Mutating a minibinder against an ATP-cone protein

The target is an ATP-cone domain-containing protein from Candidatus Saccharimonadia.

Target sequence: MQITIIKKNNNRGTEPFDPEKLHRSIVNTCCSVRVPDGQAEDIAAQVTFQVIDWCKEKPEITANDVRRTATTFLEPLHSDAAYMYKNDKLMI

Starting binder: SDKDKEALRKLIKLLRKVLEYLDSEEVVLSEDEKEEFKRFTETVISFIKIVLKEDDPEVLKSQVQFIAYLVSVLIRVLKRKIKEEKKKKKKKKQ

Modelled complex:
């Protein structure tokens, strides 16, 4: 079994899947739409668990695959957070 | 690094005890809730097995810390759900 590799946008190379980074991103997104901290942590853990399971037996995926998949798992838990997570991009 | 891998193996043992507990008759959770917690627990075990293959000691150390955090969240959520269900059962007896 191998850690899933993320292909970055615009051929910027690869990096290993980082579930801690994903978890932190989802916690921050939930907080931005005023989800209480305890609930935000629980939602983020559940989505992160689901993405880890989804990545199982996938040696390589794209950063967009991760975002799309995490959004799909987040949507039934908190739709406002899912919208924010899907659209949360840097201006660059 | 050997200590970090030993910690991961101990976490797997803990998570297997959680699975045994979820299958026991002592659990007051619904069957759907039991299955959900079993899936999360099994997912963390699978991730630990991947991390056990890590050769970079700094990456391994960071992943051990995150896994311990995830296990603590799992345990906290499970305990809260059990406490809530015991409260409901107590109210029905009154």
């Amino acid at each position: 079994m191998q850690i899933t590799i993320i292909k970055k946008n615009n051929n910027r190379g690869t990096e290993p899947f980082d579930p801690e980074k994903l978890h932190r991103s989802i916690v921050n997104t939930c907080c931005s739409v005023r989800v209480p901290d305890g609930q935000a942590e629980d939602i983020a853990a559940q989505v992160t668990f689901q993405v880890i399971d989804w990545c199982k037996e996938k040696p390589e995926i794209t950063a967009n695959d991760v975002r799309r998949t995490a959004t799909t798992f987040l949507e039934p838990l908190h739709s406002d957070a899912a919208y924010m997570y899907k659209n949360d991009k840097l201006m660059i | 690094s050997d200590k970090d891998k030993e910690a991961l193996r101990k976490l797997i043992k803990l998570l297997r005890k959680v699975l045994e507990y979820l299958d026991s008759e002592e659990v007051v959770l619904s069957e759907d809730e039991k299955e959900e917690f079993k899936r999360f627990t099994e997912t963390v075990i699978s991730f630990i097995k991947i991390v056990l293959k890590e050769d970079d000691p700094e990456v391994l150390k960071s992943q051990v810390q995150f896994i311990a955090y995830l296990v603590s969240v799992l345990i906290r959520v499970l305990k809260r759900k059990i406490k809530e269900e015991k409260k409901k059962k107590k109210k029905k007896k009154q």

All structures and outcomes here are computational predictions, not measurements.

Trial 1. Binder Val44, in helix 2, has no reliable contacts because the starting design docks uncertainly. What does Val44Arg do?

Prediction: It destabilizes the complex. Docking stays uncertain, so contacts cannot explain why.

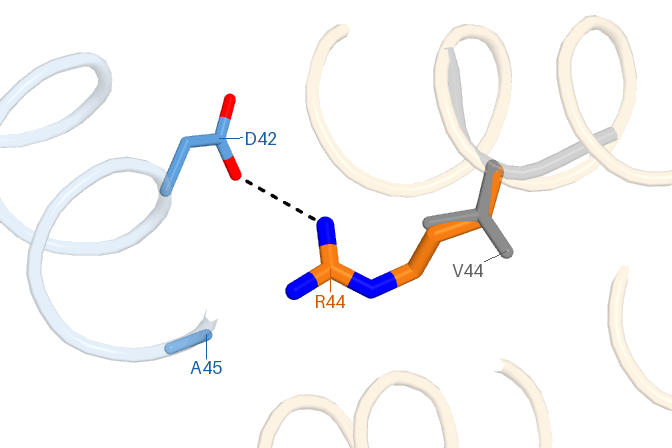
Val44Arg near target Asp42 and Ala45, with the old side chain gray, the new one orange and target residues blue. In every panel, a dashed line is a polar contact in that particular model; the text goes by what most predictions agree on, which may be fewer bonds.

Trial 2. Binder Arg76, in helix 3, likewise has no known partner. How does Arg76Phe fare?

Prediction: The mutation is harmful. Again, no trustworthy pose emerges to suggest a cause.

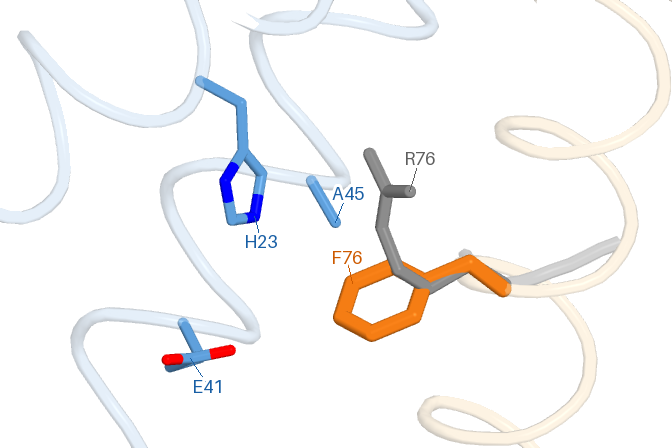
Arg76Phe, superimposed near target His23, Glu41 and Ala45.

Trial 3. Binder Thr43, in helix 2, has no established contacts. What follows from Thr43Ile?

Prediction: It is harmless. Isoleucine rests against target Asp53, but brings no clear gain, and the starting design remains the running best.

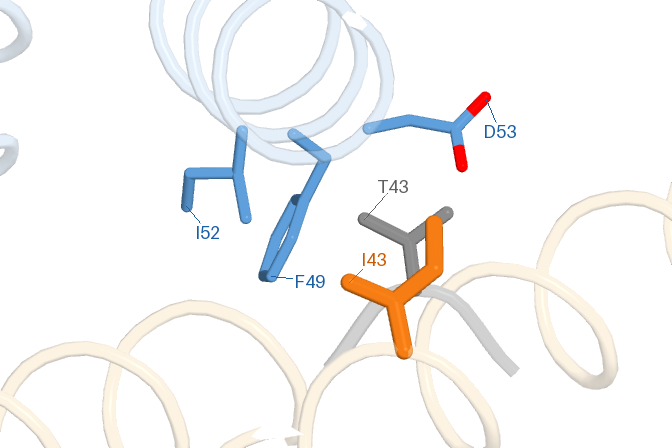
Thr43Ile beside target Phe49, Ile52 and Asp53.

Trial 4. Binder Lys49, also in helix 2, cannot be placed against the target. What about Lys49Gln?

Prediction: Removing this charge leaves expected binding about the same and docking unresolved.

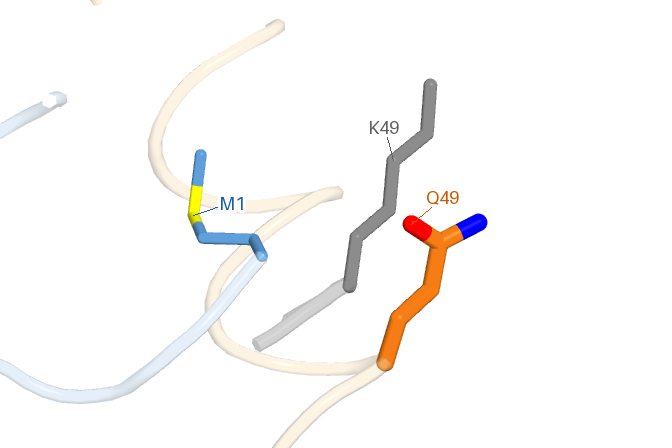
Lys49Gln near target Met1.

Trial 5. Binder Phe40 and Lys53 in helix 2 and Val77 in helix 3 have no dependable contacts. What does Phe40Tyr + Lys53Arg + Val77Met do?

Prediction: The trio greatly stabilizes the complex and becomes the running best. Tyr40 lies against target Gln46 and Phe49, Arg53 hydrogen-bonds to the backbone of target Met1, and Met77 meets target Asp42 and Gln46. Footholds on both helices may settle the pose, though this trial cannot apportion credit.

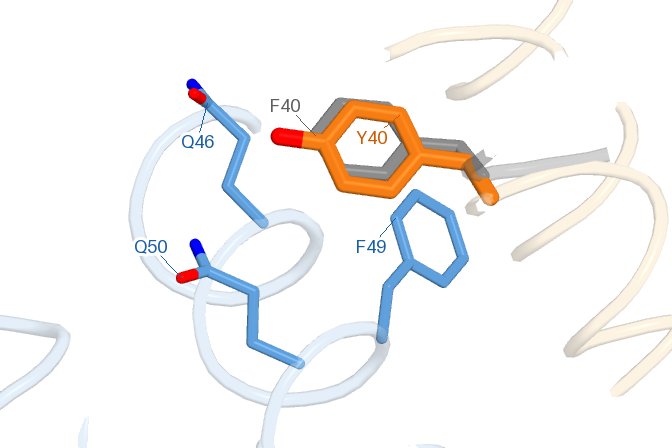
Phe40Tyr beside target Gln46, Phe49 and Gln50.

Trial 6. Binder Arg80, in helix 3, forms a salt bridge with target Asp42. How does Arg80Asn fare?

Prediction: It is harmless, but is not adopted. Asparagine makes no lasting contact, suggesting that this salt bridge is dispensable.

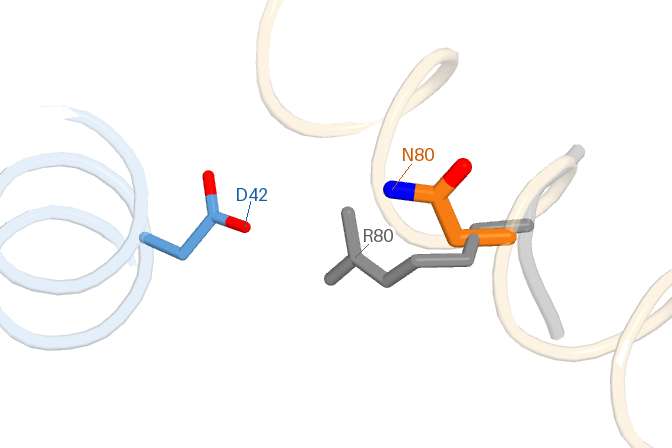
Arg80Asn near target Asp42.

Trial 7. Binder Ser62, in helix 3, grazes target Glu20. What is the effect of Ser62Leu?

Prediction: Binding is expected to weaken. Leucine finds no steady partner, and its hydrocarbon side chain probably suits the neighboring carboxylate poorly.

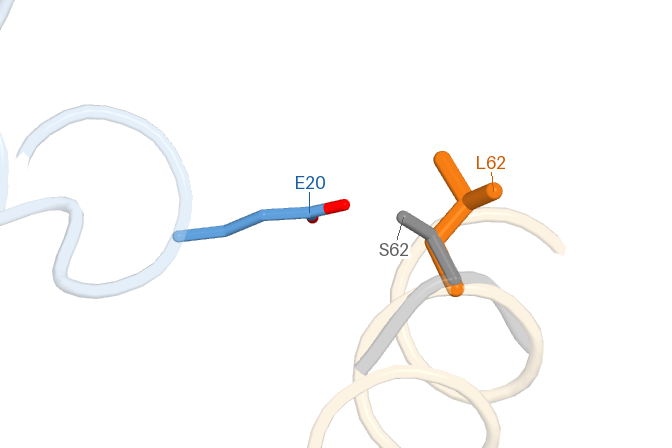
Ser62Leu near target Glu20.

Trial 8. Binder Phe66, in helix 3, nestles against target Pro19, Glu20 and His23. What does Phe66Trp do?

Prediction: The complex is destabilized. Tryptophan keeps target Pro19 and Glu20 but loses His23, perhaps because its larger ring system fits less well.

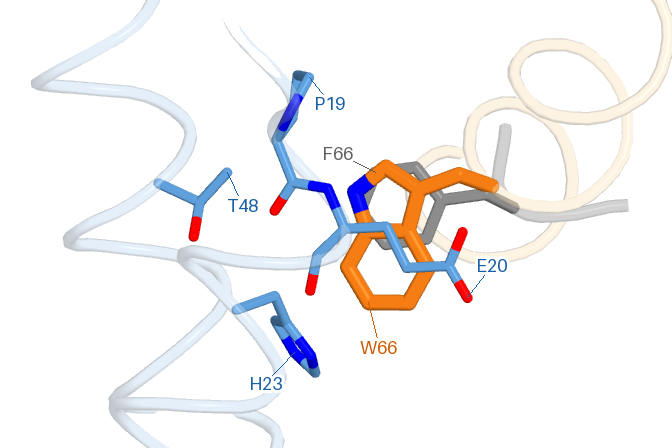
Phe66Trp among target Pro19, Glu20, His23 and Thr48.

Trial 9. In binder helix 3, Tyr69 touches target His23, Met77 touches target Asp42 and Gln46, and Arg80 pairs with Asp42. What follows from Tyr69Asn + Met77Phe + Arg80Met?

Prediction: The combination is very harmful. Asn69 now meets target Glu20, Phe77 adds target Ala45, and Met80 leans on target Glu41 and Asp42 without a salt bridge. The binder shifts: its Val73 reaches target Phe49, but its Thr43 leaves target Ile52 and Asp53, and its Val44 leaves Phe49. Dislodging helix 2 may be the cost, though no single mutation can be blamed.

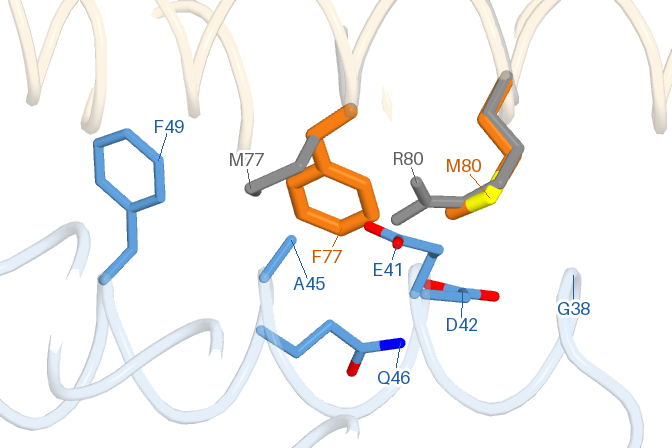
Met77Phe + Arg80Met, superimposed near target Gly38, Glu41, Asp42, Ala45, Gln46 and Phe49.

Trial 10. Binder Arg39, in helix 2, pairs with target Asp53, binder Arg53 bonds to the backbone of target Met1, and binder Leu70, in helix 3, touches target Phe49. How does Arg39Asn + Arg53Ser + Leu70Tyr fare?

Prediction: Modelled binding weakens. Asn39 loses contact and Ser53 only brushes target Met1. Tyr70 hydrogen-bonds to target His23 and Thr48 and also contacts Ala45 and Phe49, while binder Tyr40 bonds to target Gln46. However, binder Tyr69, Val73 and Arg76 lose target His23, Ala45 and Glu41, respectively. The losses apparently outweigh the gains.

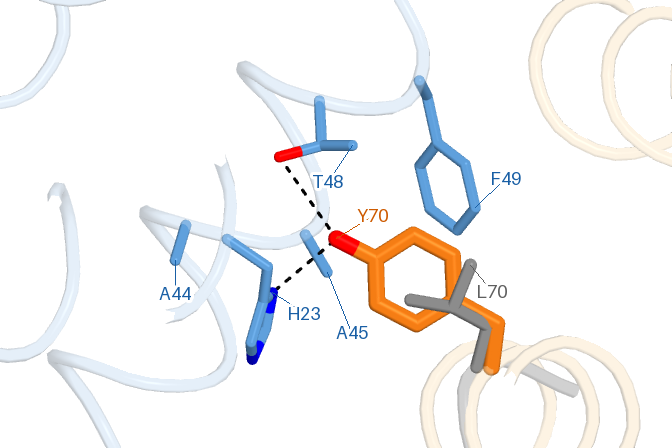
Leu70Tyr among target His23, Ala44, Ala45, Thr48 and Phe49.

Trial 11. Binder Leu70 sits against target Phe49. What does Leu70Lys do?

Prediction: It severely destabilizes the complex, and docking becomes unreliable. Burying a charge against this nonpolar patch is probably costly.

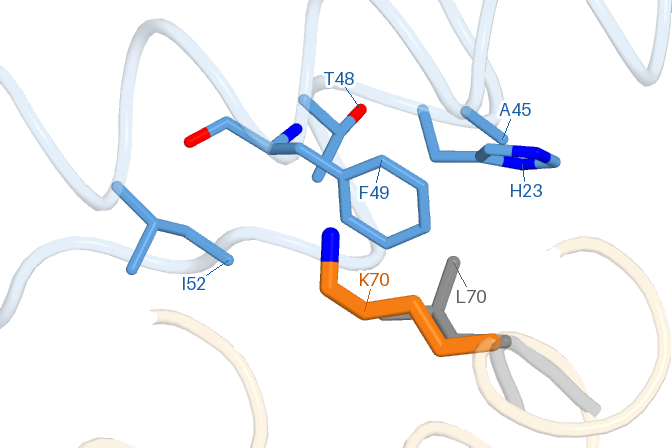
Leu70Lys, overlaid on the earlier pose near target His23, Ala45, Thr48, Phe49 and Ile52.

Trial 12. Binder Tyr40 covers target Gln46 and Phe49. What about Tyr40Glu?

Prediction: This is harmful. Glutamate retains only target Phe49, and likely makes a poor substitute for a broad, uncharged ring.

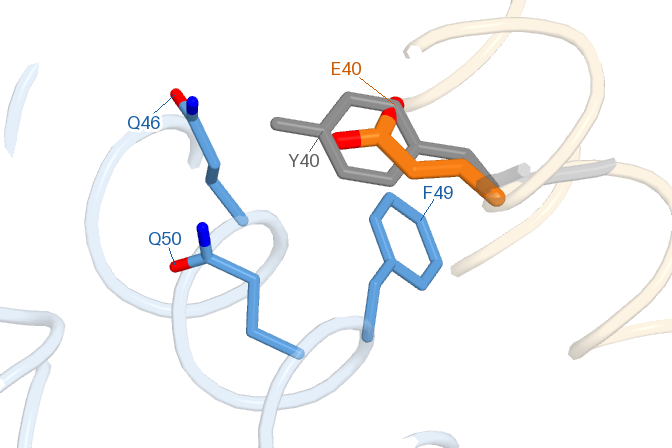
Tyr40Glu beside target Gln46, Phe49 and Gln50.

Trial 13. With binder Tyr40 still against target Gln46 and Phe49, what does the reversion Tyr40Phe do?

Prediction: Binding is computed to weaken, although phenylalanine touches both residues. The missing hydroxyl seems to matter, possibly because it can bond to target Gln46, as in trial 10.

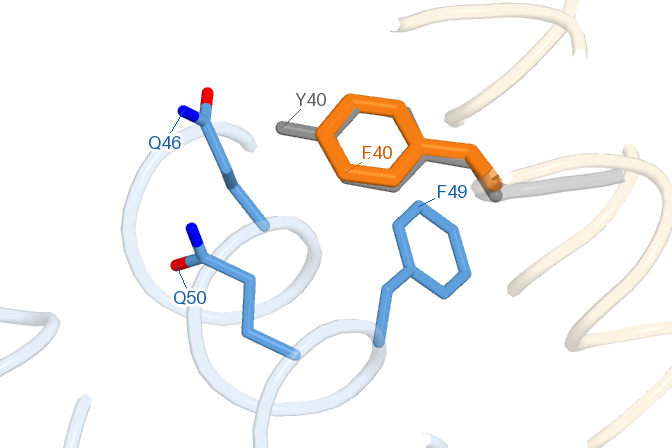
Tyr40Phe beside target Gln46, Phe49 and Gln50.

Trial 14. Binder Tyr69 rests on target His23. How does Tyr69Arg fare?

Prediction: It destabilizes the complex. Arginine forms a salt bridge with target Glu20, and binder Leu70 gains target Ala45, but these apparently cannot replace the ring's contact with target His23.

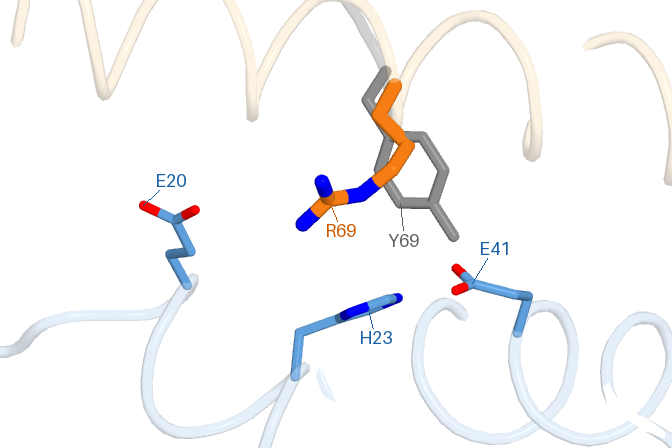
Tyr69Arg near target Glu20, His23 and Glu41.

Trial 15. In the running best, binder Thr43 touches target Ile52 and Asp53. What does Thr43Ile do in this setting?

Prediction: It is helpful and is carried forward. Isoleucine keeps both contacts and adds target Phe49. Binder Tyr40 also bonds to target Gln46, while binder Phe66 and Leu70 reach target Thr48 and Ala45. Extra nonpolar surface probably pays off once the pose is settled, which would explain the difference from trial 3.

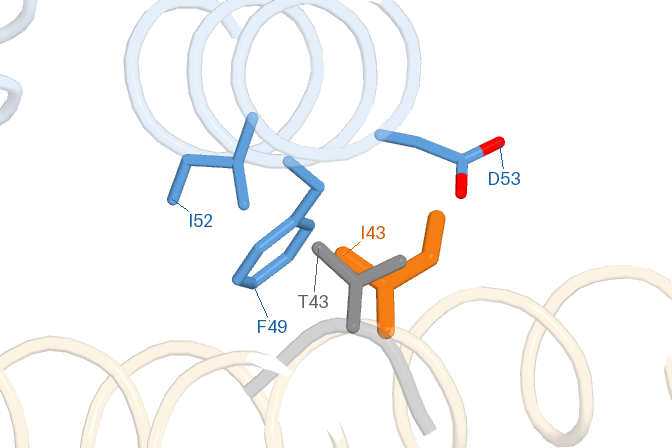
Thr43Ile beside target Phe49, Ile52 and Asp53.

Trial 16. Binder Ser62 still only skims target Glu20. What follows from Ser62Arg?

Prediction: Modelled binding strengthens, giving a new running best. Arginine forms a salt bridge with target Glu20, though binder Phe66 loses target Thr48. A long, positive side chain likely complements this acid as leucine could not.

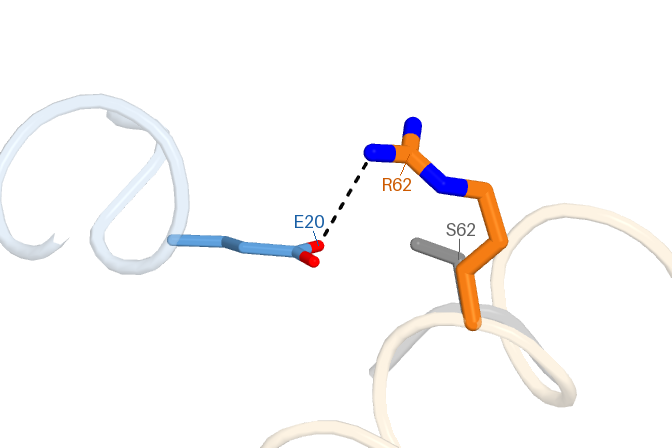
Ser62Arg near target Glu20.

Trial 17. In binder helix 2, Glu36 and Arg39 lightly touch target Gln46 and Gln50, respectively, while binder Tyr69 rests on target His23 and hydrogen-bonds to Glu41. What does Glu36Asp + Arg39Gln + Tyr69Ala do?

Prediction: The complex is strongly destabilized. Asp36 still grazes target Gln46, Gln39 has no steady partner, and Ala69 meets target Pro19. The pose moves, separating binder Ile43 from target Ile52 and binder Val44 from target Phe49. Binder Tyr40 bonds to the backbone of target Gln46 instead and gains Ala45, and binder Ser46 bonds to target Lys56. Losing the Tyr69 ring is a plausible cause, but is not isolated here.

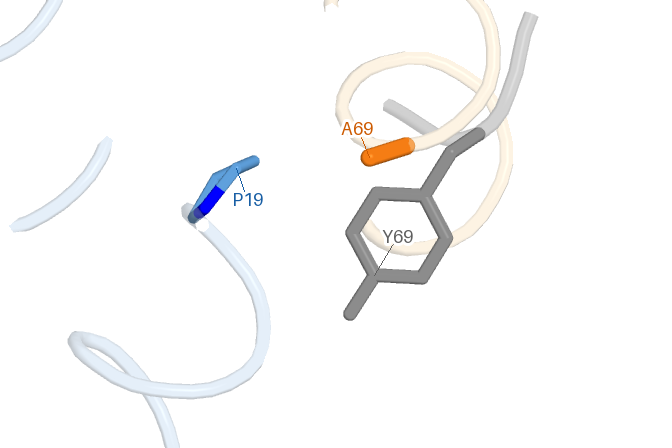
Tyr69Ala, superimposed near target Pro19.

Trial 18. Binder Tyr40 bonds to target Gln46 and, like binder Val44, touches target Phe49, while binder Gln63, in helix 3, brushes target Ile3. How does Tyr40Gln + Val44Leu + Gln63Tyr fare?

Prediction: The set is harmless, but is not kept. Gln40 loses target Gln46 yet stays on Phe49, as does Leu44. Tyr63 lies against target Ile3 and Pro19 and bonds to the backbone of target Phe17, possibly offsetting a loss at position 40.

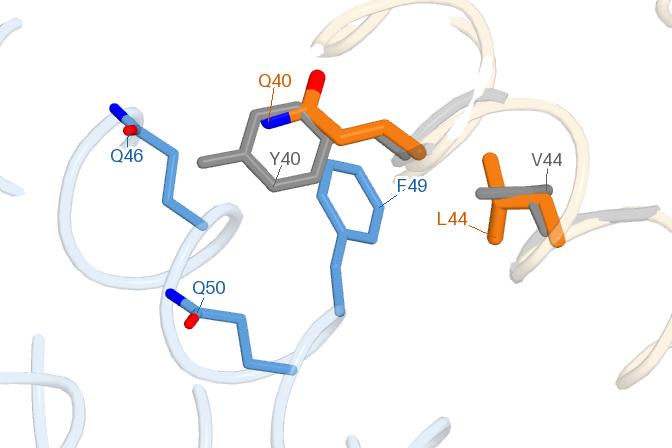
Tyr40Gln + Val44Leu near target Gln46, Phe49 and Gln50.

The best design overall comes from trial 16 and carries Phe40Tyr + Thr43Ile + Lys53Arg + Ser62Arg + Val77Met. It docks confidently and is predicted to bind far more strongly than the start.

Final binder: SDKDKEALRKLIKLLRKVLEYLDSEEVVLSEDEKEEFKRYTEIVISFIKIVLREDDPEVLKRQVQFIAYLVSVLIRMLKRKIKEEKKKKKKKKQ

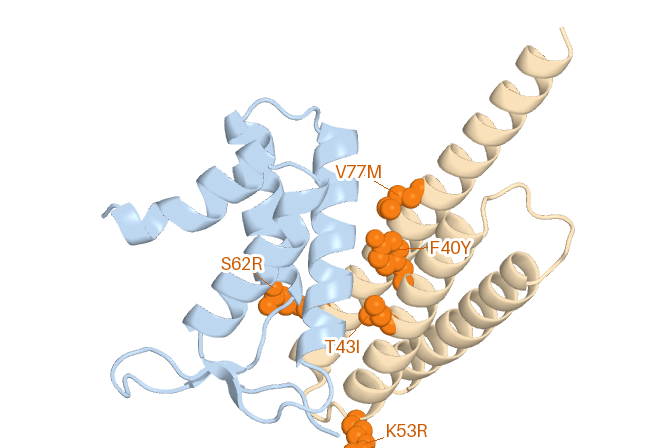
The final complex, with the target pale blue, the binder pale orange and the mutated side chains as orange spheres.

What does this target want from a binder? The predictions favor nonpolar cover for target Phe49 and nearby Ala45 and Ile52, supplied by binder Ile43, Val44, Phe47, Leu70, Val73 and Leu74. They prefer tyrosine at binder position 40, against target Gln46 and Phe49, and binder Phe66 and Tyr69 around target His23. Binder Met77 covers target Asp42 and Gln46, and binder Ile50 and Arg53 meet the target's N-terminus, though none of these three was tested alone. Among the salt bridges, arginine at binder position 62 helps opposite target Glu20, binder Arg76 pairs with target Glu41, and binder Arg80 appears optional.

The predictions argue against charged replacements at binder positions 40, 44 and especially 70, leucine at 62, tryptophan at 66, phenylalanine at 76, and giving up the ring at 69. They also disfavor combinations that pull binder positions 43 and 44 away from target Ile52 and Phe49, even when new contacts appear elsewhere.